# Side-chain requirements of a minibinder against an Mrr-like N-terminal domain

The target was a restriction system protein from Paenibacillaceae that contains an Mrr-like N-terminal domain. Its binding site consisted mainly of helical surface and an adjoining loop.

Target sequence: MSREAILNALLSATAENENMMWMMAALRMANRAVQKEQLRDVTNALYKQFRPQAEQLPIRSRHLLDEAAAMLEGAALVHVAEVAKSKRYTLSPLGQELLNYRQEQNMLRRKEVGL

Starting minibinder, 94 residues: MKSKKEKKLLEEIKELAEKLKEEAKDEDSSESFMGDLMLEFYNYLMGGGEAPLVKYEEFVSLLEYYAENTDNKKSKKLYKELAKVVKKLKKAVQ

Computed backbone of the complex, before any changes:
């Protein structure tokens, strides 16, 4: 399986849970290890910046946070380390690569459609 | 390099971030997290540390998010004041 085919499969998997991609973007923005609650807060704030008219925050429950975080960890898109008494999340090299790949694909789609 | 206005705004960020951390109940609180982020931002702009990936608008959005979601009146005021100072700093450096 080619590298591109792997990245496309990961994009498809993240499409099932939009919070995965938003949480990866939040981790890149924070650029530090964060607790799950901090990850939620940064993700919601980032989402609100891009969707200022949204009436609901994307991560509005513990269940939604836990589900997306587990999917990210299971896909190796994040690293989880235990610091003191809490788990801390960072963006993995694969997660960084996936974000870069998504941005590149979005730029190619914009060129094809024309603005 | 930095103007008198920029240096004044940066010192206000430092002072407000320190007050915010004084309101923190523990190291896991939003006050502690946001205070640390603001101090790292201050230190970077004063010539130390790595460039943050966080942009001015992202700092403002996060500060406003916490201002809307805190029950602590003192913290709420500090978040709002920090957001205002960051907005002024962005304008001053452009």
């Amino acid at each position: 399986m080619s590298r591109e085919a792997i990245l496309n499969a990961l994009l498809s998997a993240t499409a099932e849970n939009e919070n995965m991609m938003w949480m990866m973007a939040a981790l890149r923005m924070a650029n530090r290890a964060v607790q799950k609650e901090q990850l939620r807060d940064v993700t919601n704030a980032l989402y609100k910046q891009f969707r200022p008219q949204a009436e609901q925050l994307p991560i509005r429950s513990r269940h939604l946070l836990d589900e997306a975080a587990a999917m990210l960890e299971g896909a190796a898109l994040v690293h989880v380390a235990e610091v003191a008494k809490s788990k801390r999340y960072t963006l993995s090299p694969l997660g960084q690569e996936l974000l870069n790949y998504r941005q590149e694909q979005n730029m190619l789609r914009r060129k094809e459609v024309g603005l | 390099m930095k103007s008198k206005k920029e240096k004044k705004l940066l010192e206000e960020i430092k002072e407000l971030a320190e007050k915010l951390k004084e309101e923190a109940k523990d190291e896991d609180s939003s006050e502690s997290f946001m205070g640390d982020l603001m101090l790292e931002f201050y230190n970077y702009l004063m010539g130390g540390g790595e460039a943050p990936l966080v942009k001015y608008e992202e700092f403002v959005s996060l500060l406003e998010y916490y201002a809307e979601n805190t029950d602590n009146k003192k913290s709420k005021k500090l978040y709002k004041e920090l957001a205002k100072v960051v907005k002024k700093l962005k304008k001053a450096v452009q």

Binder helix 2 lay against target Arg32, Val34, Gln38 and Val42, while binder helix 3 covered target Met29 and the stretch from Asp41 to Ala45. Each candidate carried substitutions in the best binder so far, termed the baseline, and was compared with it. All structures and effects on binding were computed, and none was tested experimentally.

## Helix 3 and its neighbours

With S61E, the binder likely ranked below the baseline. Binder Ser61 had hydrogen-bonded to the backbone of target Ala45, whereas the glutamate variant could not be placed reliably. A long, charged side chain may fit poorly so near the target's backbone.

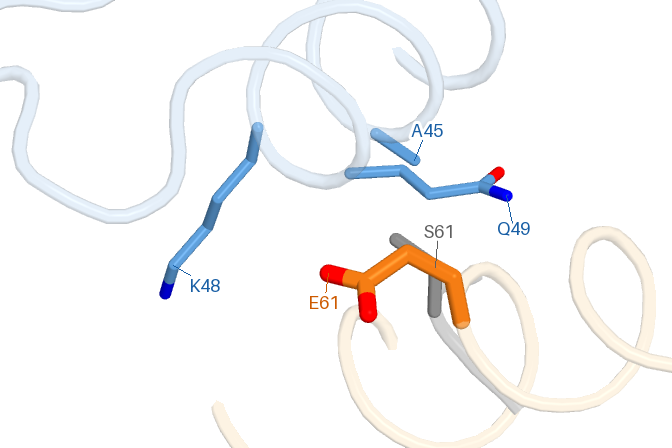
S61E beside target Ala45, Lys48 and Gln49, with the old side chain gray, the new one orange and target residues blue. Throughout, dashed lines are the polar contacts of just the one model drawn; the text counts only contacts that most of the models share.

The complex bearing L63A was predicted to be far tighter, and this candidate became the baseline. Neither residue at binder position 63 touched the target consistently. Elsewhere, binder Lys55 gained a hydrogen bond to the backbone of target Met29, while binder Leu53 and Val54 lost contact with target Arg28 and Met29, respectively. The benefit was presumably indirect, perhaps through a shift in how helix 3 sat.

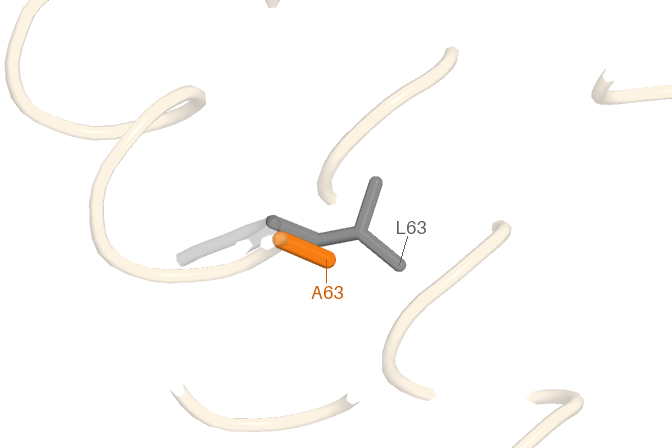
L63A, with no target residue near enough to be drawn.

Together, E40M and L62R probably made a far worse binder. Binder Glu40 had formed a salt bridge with target Arg32, and binder Leu62 had rested against target Met29, Val42 and Ala45. No dependable arrangement emerged for the variant. Either the lost charge pair or the charge added to a nonpolar patch could have been responsible.

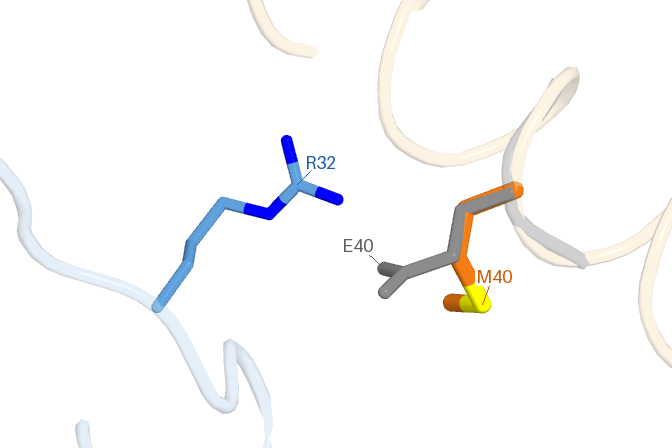
E40M near target Arg32, overlaid on the earlier design's pose.

Predicted affinity fell sharply with L62M. Binder Met62 reached the same target residues as leucine, so its own contacts did not explain the decline. The binder loop at positions 27–29 gained polar contacts, but hydrogen bonds from binder Asp28, Lys55 and Tyr66 were lost, suggesting that the flexible methionine seated the interface differently.

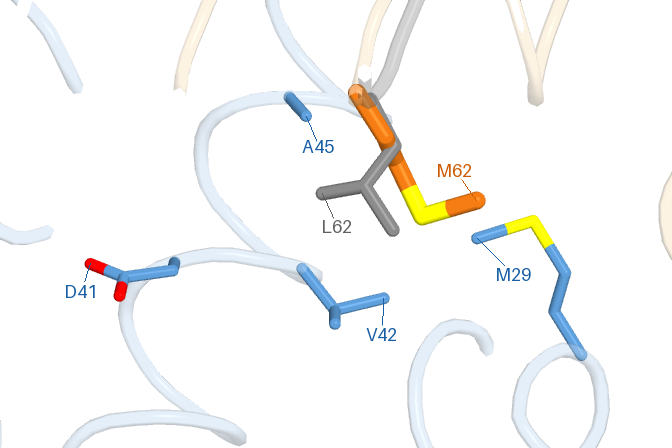
L62M among target Met29, Asp41, Val42 and Ala45.

With K55E and Y66I, the candidate likely ranked far below the baseline. Binder Lys55 and Tyr66 had hydrogen-bonded to the target's Met29 backbone and Asp41, respectively. Neither new side chain could donate such a bond, but the variant's placement was uncertain and the two effects could not be separated.

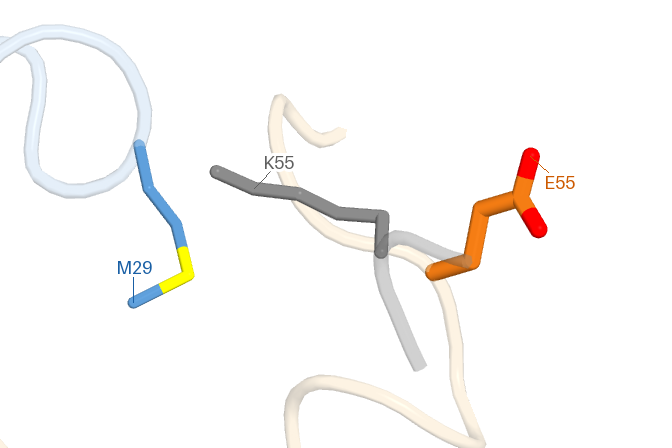
K55E beside target Met29.

## Aromatic residues around target Asp41 and Val42

The complex formed with F33N was expected to be far looser than the baseline complex. On helix 2, binder Phe33 had covered target Val34, Gln38 and Val42. Asparagine gave no convincing binding mode, plausibly because a small amide could not replace a ring against the valines.

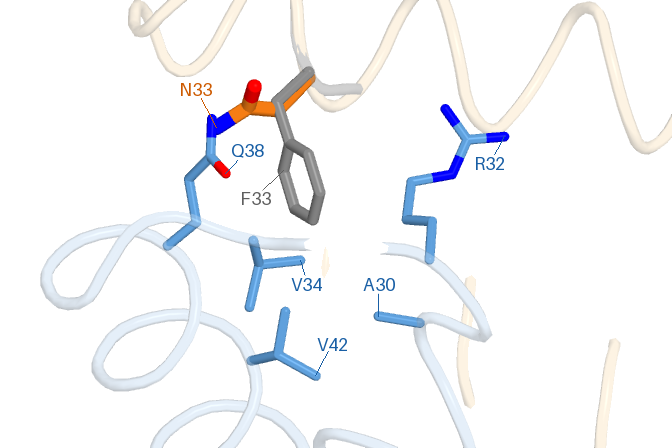
F33N overlaid on the earlier design's pose, with target Ala30, Arg32, Val34, Gln38 and Val42.

Y65M probably produced a much poorer binder. On helix 3, binder Tyr65 had hydrogen-bonded to target Asp41 and lain against Asp41, Asn44 and Ala45. Methionine still touched target Asp41 and Ala45 but lost the hydrogen bond and the Asn44 contact. New contacts from binder Glu57 and Phe59 apparently did not compensate.

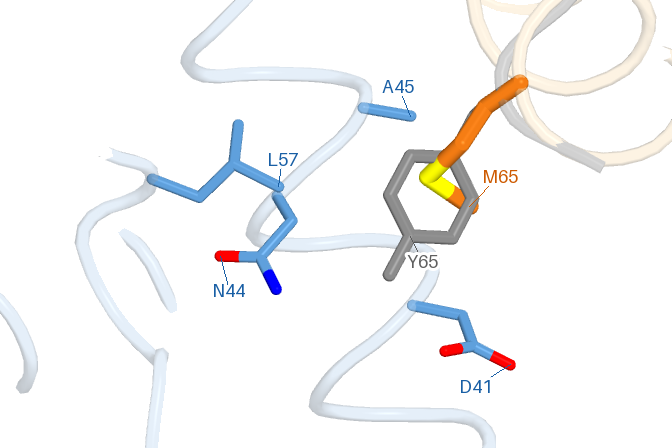
Y65M with target Asp41, Asn44, Ala45 and Leu57.

Computed affinity dropped steeply with Y66H. Binder Tyr66, also on helix 3, had both touched and hydrogen-bonded to target Asp41. The shorter histidine may have been unable to reach that carboxylate, although no trustworthy model of this complex was obtained.

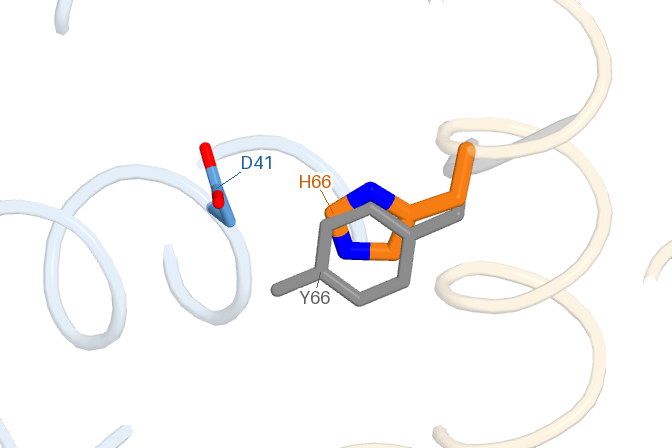
Y66H near target Asp41, superimposed on the earlier design's pose.

With F33E, the binder likely ranked far beneath the baseline. Its position on the target was unresolved. Exchanging the ring for a carboxylate would presumably have sacrificed packing and brought a charge against target Val34 and Val42.

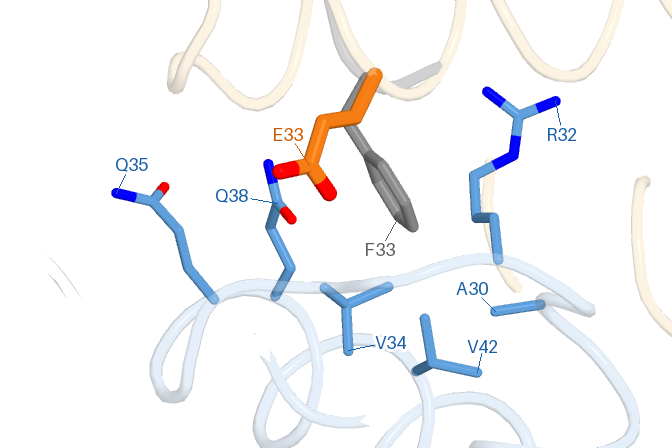
F33E laid onto the earlier design's pose, with target Ala30, Arg32, Val34, Gln35, Gln38 and Val42.

## Helix 2 and the target's Arg32 loop

The complex bearing E40Q was modelled as much looser. The salt bridge between binder Glu40 and target Arg32 disappeared, and glutamine only grazed target Ala30 and Asn31. Binder Asp36 paired with the arginine instead, while binder Lys55 and Leu62 lost contacts with target Met29. Since glutamine resembles glutamate in size, the missing charge was the likely cause.

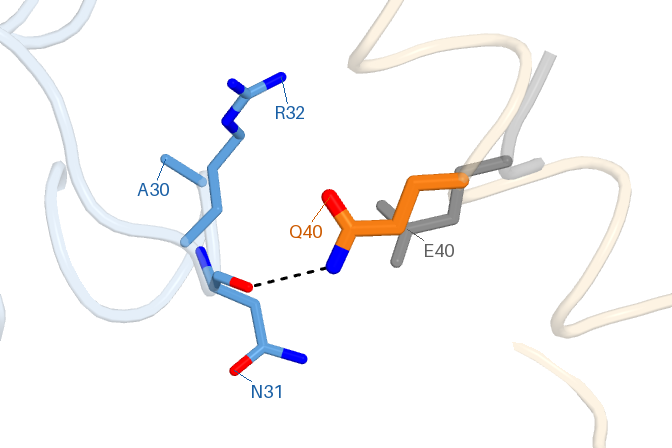
E40Q with target Ala30, Asn31 and Arg32.

F33Q was probably a far worse binder as well, and could not be positioned with confidence. Although longer than asparagine, glutamine seemed no more able to replace the ring against target Val34 and Val42.

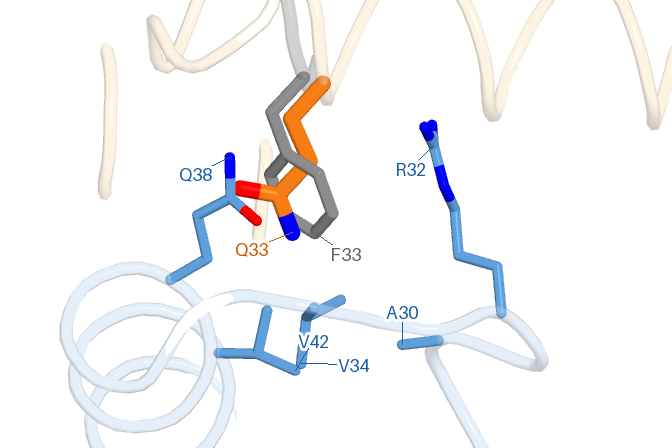
F33Q among target Ala30, Arg32, Val34, Gln38 and Val42.

Predicted affinity was essentially unchanged with E40D and V54A, and the baseline was retained. Binder Asp40 preserved the salt bridge to target Arg32, consistent with charge mattering more than length. On helix 3, binder Ala54 only brushed target Gln49, as valine had.

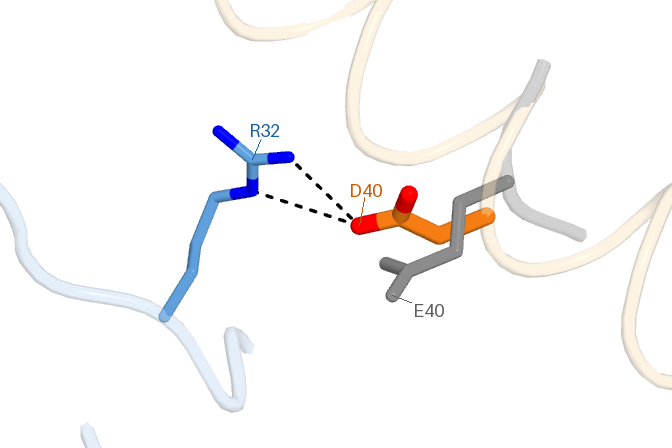
E40D beside target Arg32.

With L37D, the candidate likely ranked far below the baseline. Binder Leu37 had leaned on target Arg32, whereas aspartate formed a salt bridge with it. The backbone of binder Phe33 also gained a hydrogen bond to that arginine, but binder Glu40 lost its bridge and binder Leu62 left target Met29. The new acid appeared to displace an existing charge pair while giving up nonpolar contact.

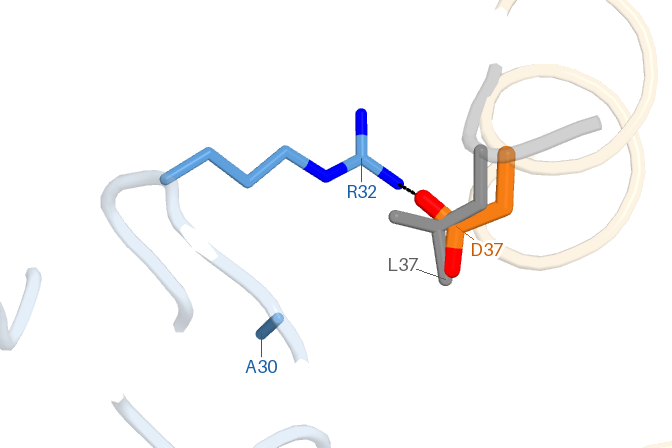
L37D with target Ala30 and Arg32.

## Along the target helix from Gln38 to Gln49

The complex bearing N43Y and E58F was predicted to be tighter, and both substitutions entered the baseline. Binder position 43, on helix 2, made no persistent target contact before or after. On helix 3, binder Phe58 kept glutamate's contacts with target Met29 and Leu46, added Val42, and hydrogen-bonded through its backbone to Gln49. Binder Val54 and Glu57 also engaged target Gln49, although binder Leu62 and Tyr65 lost some packing. Better coverage of a nonpolar patch was a plausible explanation, but neither substitution was examined alone.

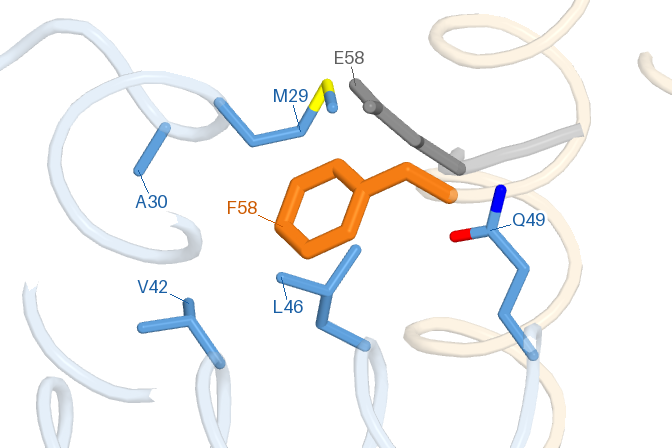
E58F among target Met29, Ala30, Val42, Leu46 and Gln49.

S61T was probably a neutral change and was not carried forward. Binder Thr61 lacked serine's hydrogen bond to the target Ala45 backbone, but kept contact with target Ala45 and Gln49 and added Lys48. Given the earlier glutamate result, a small, uncharged side chain seemed more important than that bond.

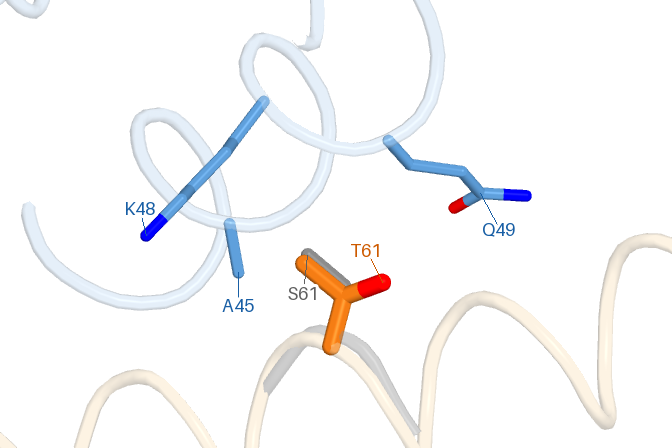
S61T beside target Ala45, Lys48 and Gln49.

Expected affinity declined greatly with F33T and Y66G. Binder Thr33 touched and hydrogen-bonded to target Gln38 but no longer reached Val34 or Val42, and binder Gly66 lost tyrosine's hold on target Asp41. Smaller packing shifts occurred elsewhere. The removal of either ring could have contributed.

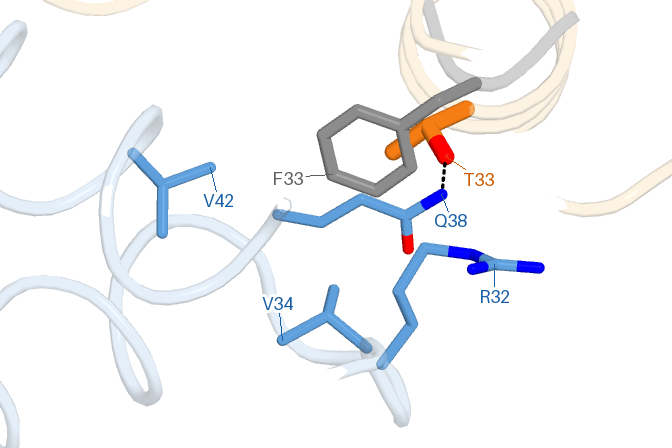
F33T with target Arg32, Val34, Gln38 and Val42.

## The interface as a whole

The best design combined N43Y, E58F and L63A. It was predicted to bind far better than the starting design, and its interface was modelled with confidence.

Its sequence was: MKSKKEKKLLEEIKELAEKLKEEAKDEDSSESFMGDLMLEFYYYLMGGGEAPLVKYEFFVSLAEYYAENTDNKKSKKLYKELAKVVKKLKKAVQ

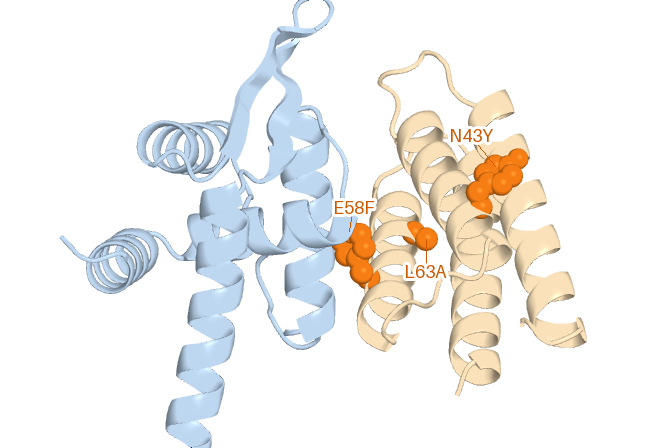
The whole final complex, with the target pale blue, the binder pale orange and side chains differing from the start shown as orange spheres.

On binder helix 2, the predictions favored phenylalanine at position 33 against target Val34 and Val42, with leucine at 37 and an acid at 40 sharing target Arg32. On helix 3, they favored leucine at 62 over target Val42 and Ala45, tyrosines at 65 and 66 bonded to target Asp41, and serine or threonine at 61. Alanine was preferred to leucine at binder position 63 despite its lack of steady contact. Binder Phe58, facing target Met29 and Leu46, was supported only in combination with Tyr43.

The predictions argued against polar replacements at binder position 33, an acid at 37 or 61, and loss of the charge at 40. Even apparently mild exchanges, such as methionine at 62 or 65 and histidine at 66, were strongly disfavored.